Biochemist: The target is a HicA family toxin from a type II toxin-antitoxin system of Hyellaceae: MKNRILKSRLSKAGFIRLPRRGKGSHSIWRHPRYLISIIHSGKNNSDAKSYQLKKIQLLLNQINHHD
The starting binder is an antibody Fv: VH: QVQLQQSGAELVRPGTSVKVSCKASGYTSPLITIQWIKQRPGQGLEWIGVIALASGNTDYNANFKGKATLTADKSSSIVYMQLSSLTSDDSAVYFCARHKGGSDEVLAYWGQGTTLTVSS VL: DVVMTQTPLSLPVSLGDQASISCSSSQSLVNYYGITRLHWYLQKPGQSPKLLIYKVSNRYSGVPDRFSGSGSGTYFTLKISRVEAEDLGVYFCSQDIHVTITFGGGTKLEIK
How does it sit?

Structural biologist: Numbering each chain sequentially, heavy CDR-H1 lies along the target's tail, from Q62 to D67, CDR-H2 covers L35, and CDR-H3 and the light chain surround R33. The structures and binding changes here are all computed, not measured. Each round is compared with the parent, the best design so far.

Biochemist: Round one is heavy T28->N/S29->D/T58->P. T28 hydrogen-bonds to target H65 and D67, S29 touches both, and T58 grazes L35. Tell me what this does to affinity.

Structural biologist: Lowers it, in the prediction. N28 and D29 meet only H66, and P58 makes no steady contact. Losing the bonds to the tail is the likely cost.

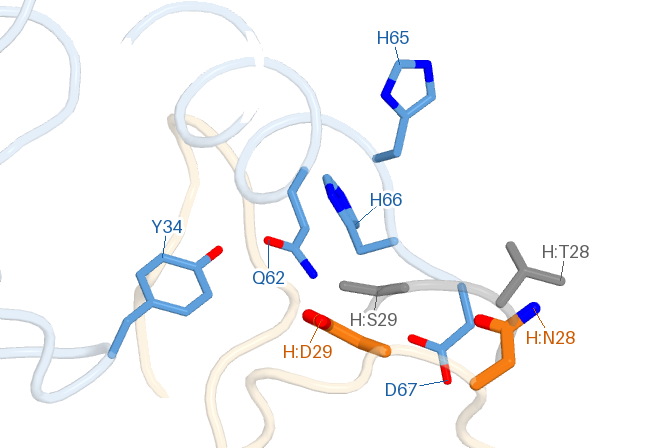
Heavy S29->D/T28->N near target H65, H66 and D67, with old side chains gray, new ones orange and target residues blue. The close-ups each come from a single predicted structure, whose polar contacts are dashed; the discussion ignores those that don't recur across predictions.

Biochemist: Heavy P30, A52 and H99 rest on target Q62, L35 and R33, respectively. Estimate whether P30->H/A52->W/H99->Y improves, impairs or maintains binding.

Structural biologist: Likely impairs it, severely. No reliable pose emerges, so there are no contacts to explain which mutation is responsible.

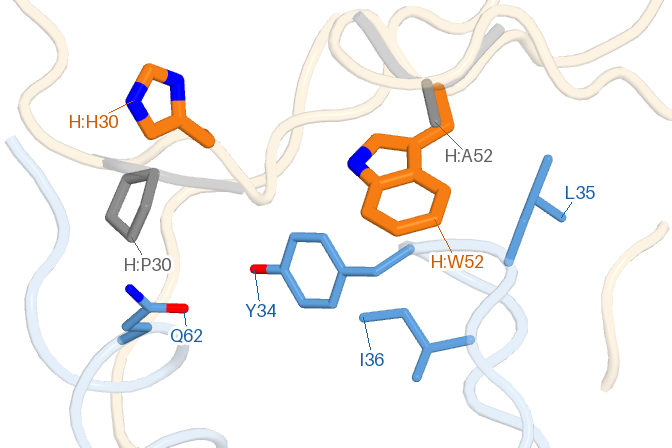
Heavy A52->W/P30->H near target Y34, L35 and Q62.

Biochemist: Describe the affinity change from heavy I32->F/R98->I with light I97->V. R98 forms a salt bridge with target D67, while the isoleucines barely reach the target.

Structural biologist: Predicted affinity falls. F32 and V97 stay marginal, the bridge goes, and heavy T28 loses its tail bonds. An uncharged side chain probably leaves acidic D67 poorly anchored.

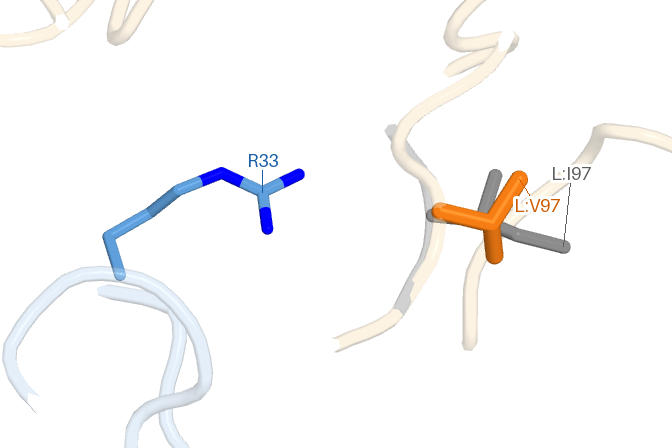
Light I97->V near target R33.

Biochemist: Light I97 brushes target I16 and R33. Quick check on I97->L alone: gain, loss or wash?

Structural biologist: A predicted wash. L97 has no steady contact, and neighbors trade interactions with R33. This side chain seems to contribute little.

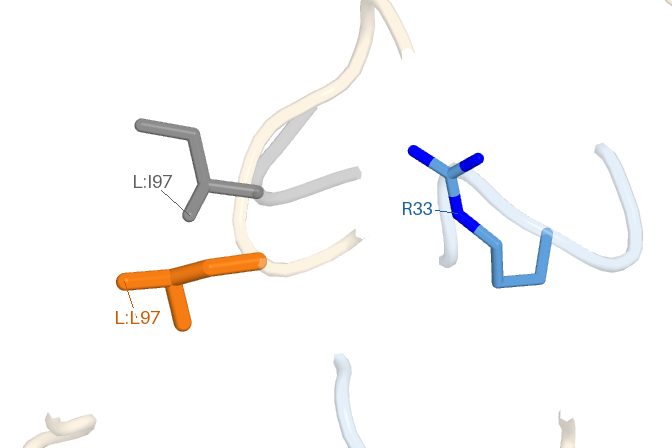
Light I97->L near target R33.

Biochemist: Suppose we introduce heavy S29->T/P30->T with light Y33->F. S29 contacts target H65 and D67, P30 meets Q62, and Y33 leans on S11.

Structural biologist: Binding would probably weaken. F33 covers S11 and K12, but both threonines merely skim the tail, suggesting a poorer CDR-H1 fit.

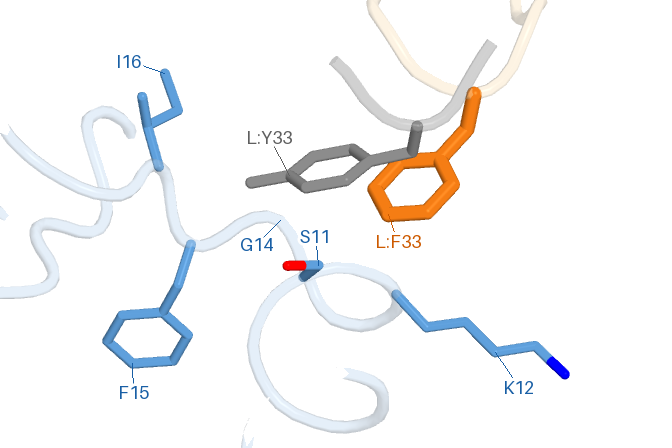
Light Y33->F near target S11 and K12.

Biochemist: Classify heavy T28->K/P30->L/G102->Y: enhancing, neutral or detrimental? T28 and P30 contact the tail, and G102 bonds backbone to backbone with target I63.

Structural biologist: Detrimental, as modelled. K28 keeps only a backbone bond to D67, L30 grazes Q62, and Y102 trades the I63 bond for contact with H66. Bulk may prevent the close approach these hydrogen bonds need.

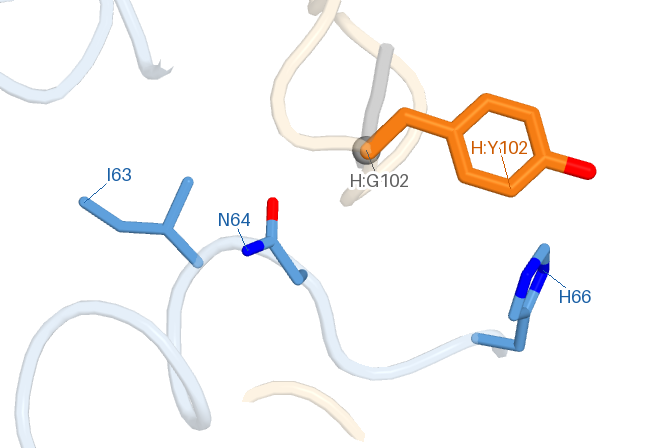
Heavy G102->Y near target I63, N64 and H66.

Biochemist: Heavy I32 and Y109 brush target D67, and G101 lies loosely by Y34, I63, H65 and H66. What does I32->S/G101->N/Y109->I do to affinity?

Structural biologist: The prediction lowers it. N101 bonds to the H66 backbone, but S32 barely touches the target, I109 loses contact, and heavy T28 releases H65 and D67. One new bond apparently cannot compensate.

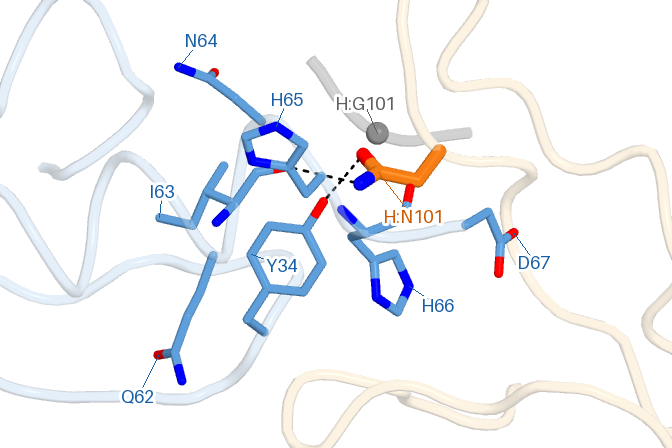
Heavy G101->N near target Y34, I63 and H66.

Biochemist: Your estimate for heavy I51->M/D59->W/G102->Q? I51 skims target L35, D59 pairs with R30, and G102 bonds to I63.

Structural biologist: Likely impairs binding. M51 loses contact, W59 lies against R30 without a salt bridge, and Q102 gives up the backbone bond. That bond has gone with both replacements of G102, so glycine may suit the spot.

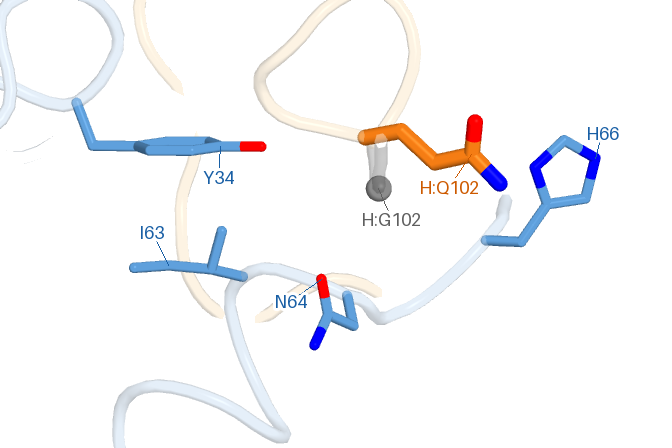
Heavy G102->Q near target Y34, I63 and H66.

Biochemist: Heavy H99 sits against target R33. How does affinity change with H99->Y alone?

Structural biologist: Predicted affinity rises, making this the new parent. Y99 still meets R33, light R37 now packs there too, and heavy T28 gains a backbone bond to H65. The larger aromatic ring plausibly suits arginine's flat, cationic group. Round two's collapse therefore probably involved its other mutations.

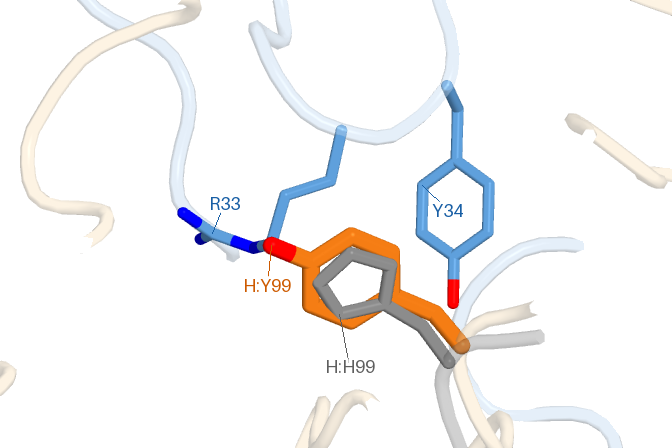
Heavy H99->Y near target R33 and Y34.

Biochemist: Heavy G101->S/E105->Y with light Y33->N: gain, loss or wash? G101 is loosely engaged, E105 bonds to target H31 and pairs with R33, and Y33 covers S11 and K12.

Structural biologist: A predicted loss. S101 adds a backbone bond to D67, but Y105 only rests on R33 and N33 leaves the helix. Losing the charge pair and the ring's packing could both matter.

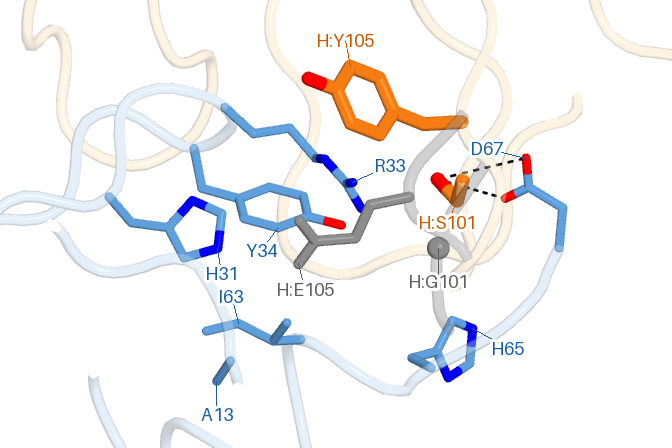
Heavy E105->Y/G101->S near target H31, R33 and D67.

Biochemist: What would happen with heavy Y27->D/D59->E and light Y33->F? In this parent Y27 grazes target D67, D59 grazes L35, and Y33 covers S11 and K12.

Structural biologist: Binding would likely weaken. E59 forms a salt bridge with R30 and F33 keeps the helix contacts, but heavy T28 and S29 lose backbone bonds to the tail. Perhaps D27 repels D67 or unsettles the loop.

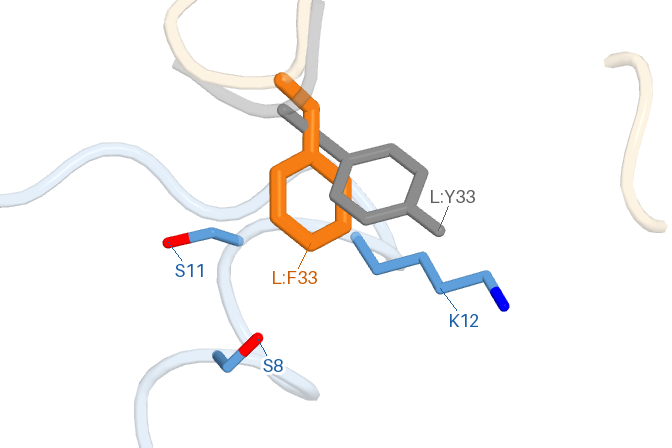
Light Y33->F near target S8, S11 and K12.

Biochemist: How would you classify heavy Y27->T/L31->F with light Y33->L? Y27 is near target D67, L31 nestles among Y34, I36, Q62 and I63, and Y33 lies on S11 and K12.

Structural biologist: Strongly detrimental in the prediction. T27 bonds to D67, F31 also reaches L59, and L33 retains its contacts, while heavy G102 loses its I63 bond. F31 might crowd the site, but the contacts hardly explain so large a drop.

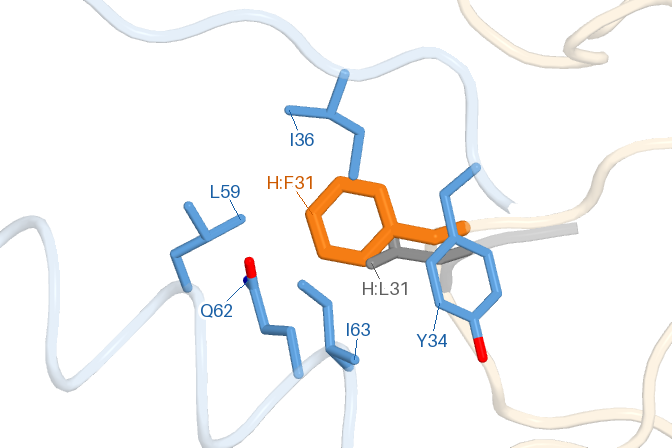
Heavy L31->F near target Y34, I36, L59, Q62 and I63.

Biochemist: Tell me what heavy G101->F with light Y32->D/I97->L does. G101 only brushes target Y34 and the tail, Y32 rests on S11, and I97 skims I16.

Structural biologist: It raises predicted affinity, and all three carry forward. F101 packs against Y34, I63 and D67, with a backbone bond to D67. D32 loses contact and L97 remains peripheral. Filling a largely hydrophobic gap is the likeliest reason, though this round doesn't isolate it.

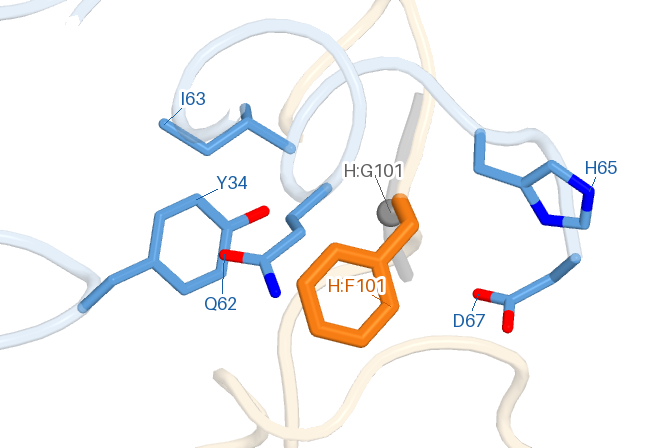
Heavy G101->F near target Y34, I63 and D67.

Biochemist: Does heavy S29->D/L31->D/Y99->M improve, impair or maintain binding? S29 now bonds to the target's Q62 backbone, L31 contacts I36, L59, Q62 and I63, and Y99 covers R33 and Y34.

Structural biologist: Likely impairs it greatly. M99 keeps both contacts, but D29 loses its bond, D31 disengages, and heavy T28 loses bonds to D67. A carboxylate is probably a poor match for that greasy patch around position 31.

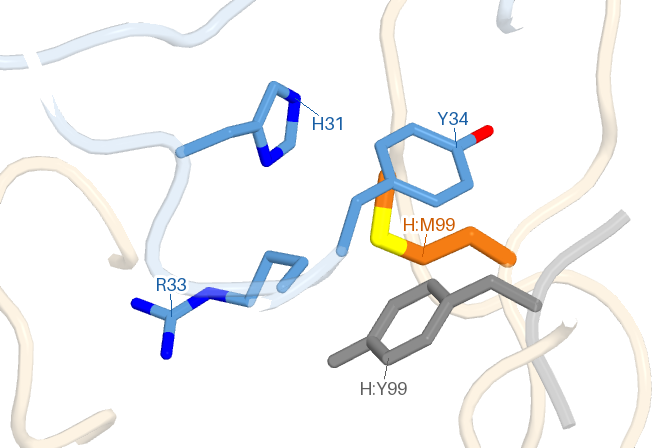
Heavy Y99->M near target H31, R33 and Y34.

Biochemist: Heavy R98 still pairs with target D67. Describe the effect of R98->Y.

Structural biologist: Predicted affinity falls sharply. Y98 touches and hydrogen-bonds to D67, but the salt bridge is gone and heavy T28 loses tail contacts. Together with round three, this suggests the position needs positive charge.

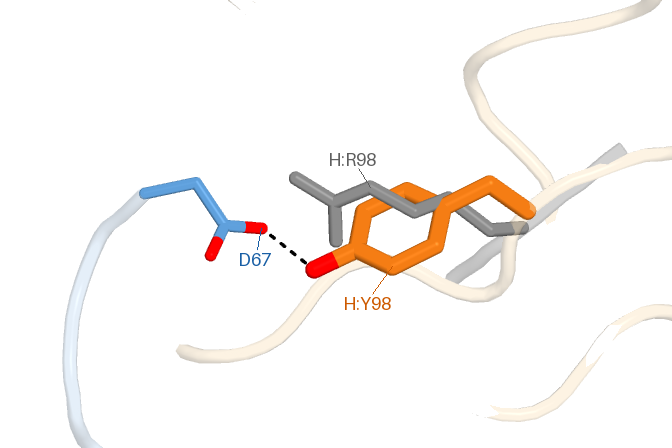
Heavy R98->Y near target D67.

Biochemist: Gain, loss or wash for heavy A52->N/K100->L/F101->L? A52 sits on target L35, K100 grazes Y34 and D67, and F101 spans Y34, I63 and D67.

Structural biologist: A loss, as computed. N52 bonds to the Y34 backbone and L100 stays marginal, while L101 keeps only Y34. Leucine may be too small to span the gap.

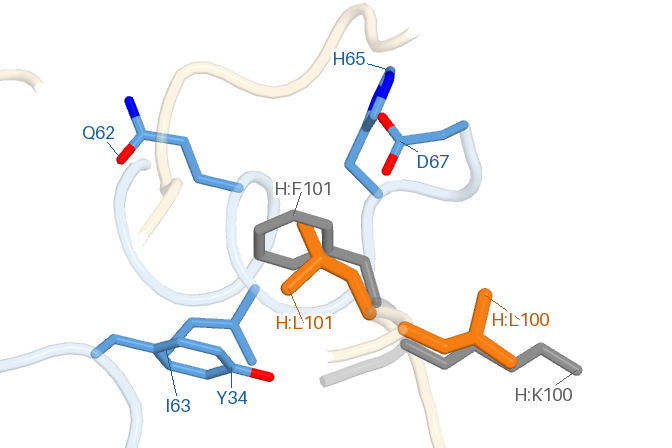
Heavy F101->L/K100->L near target Y34, I63 and D67.

Biochemist: Suppose heavy F101, with those same three contacts, takes F101->Y alone.

Structural biologist: Binding would probably weaken. Y101 keeps Y34 and D67 but loses I63 and the backbone bond, and heavy T28 loses bonds to D67. The added hydroxyl seems to fit this nonpolar space badly.

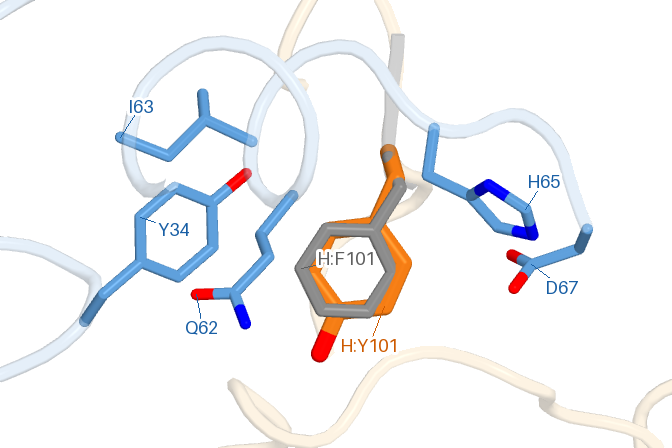
Heavy F101->Y near target Y34, I63 and D67.

Biochemist: Classify heavy T28->S/N57->R/R98->K. T28 contacts target H65 through D67, N57 barely reaches L35, and R98 pairs with D67.

Structural biologist: Enhancing, by prediction, and all three are kept. S28 bonds to H65 and D67, K98 preserves the salt bridge, and R57 lies along L35 and bonds to S37, despite the like charge of R30 nearby. Keeping the tail anchored while extending CDR-H2's reach may explain it, but the credit is shared.

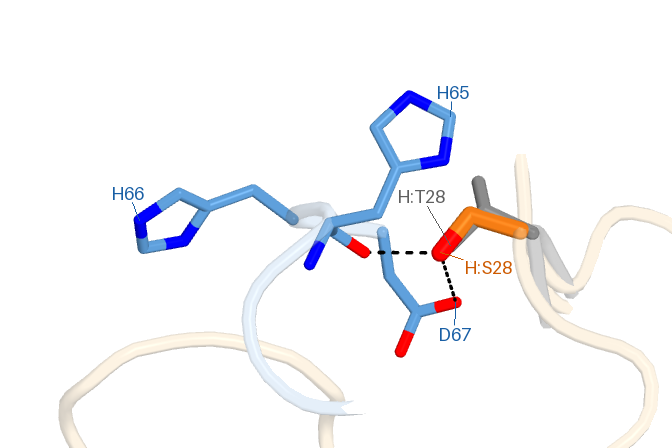
Heavy T28->S near target H65, H66 and D67.

Biochemist: Which design is best overall?

Structural biologist: That one, with heavy T28->S/N57->R/R98->K/H99->Y/G101->F and light Y32->D/I97->L. It is predicted to bind far better than the start, with a confidently modelled interface. Its sequence is: VH: QVQLQQSGAELVRPGTSVKVSCKASGYSSPLITIQWIKQRPGQGLEWIGVIALASGRTDYNANFKGKATLTADKSSSIVYMQLSSLTSDDSAVYFCAKYKFGSDEVLAYWGQGTTLTVSS VL: DVVMTQTPLSLPVSLGDQASISCSSSQSLVNDYGITRLHWYLQKPGQSPKLLIYKVSNRYSGVPDRFSGSGSGTYFTLKISRVEAEDLGVYFCSQDLHVTITFGGGTKLEIK

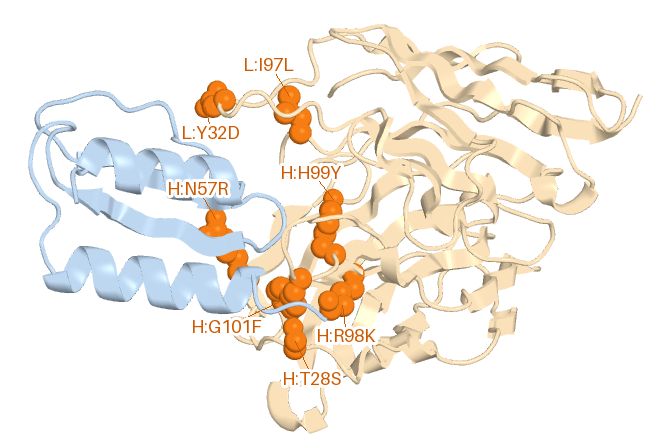
The whole final complex, with the target pale blue, the binder pale orange and side chains that differ from the start as orange spheres.

Biochemist: So what does this target want from a binder?

Structural biologist: The predictions favor a firm hold on its tail: a positive residue at heavy 98 for D67, a small hydroxyl side chain at heavy 28 for H65 and D67, and phenylalanine at heavy 101 between Y34 and I63. Around target R33 they favor tyrosine at heavy 99, with glutamate retained at heavy 105. Single mutations support the choices at 98, 99 and 101.

Less certainly, since the evidence comes from combinations, they favor leucine at heavy 31, glycine at heavy 102 for the I63 backbone bond, and arginine at heavy 57 along L35 and S37. They disfavor removing the charge at heavy 98 or adding a hydroxyl to the ring at 101, and designs with acidic residues in CDR-H1 also fare poorly. New contacts elsewhere rarely seem to repay a loosened tail.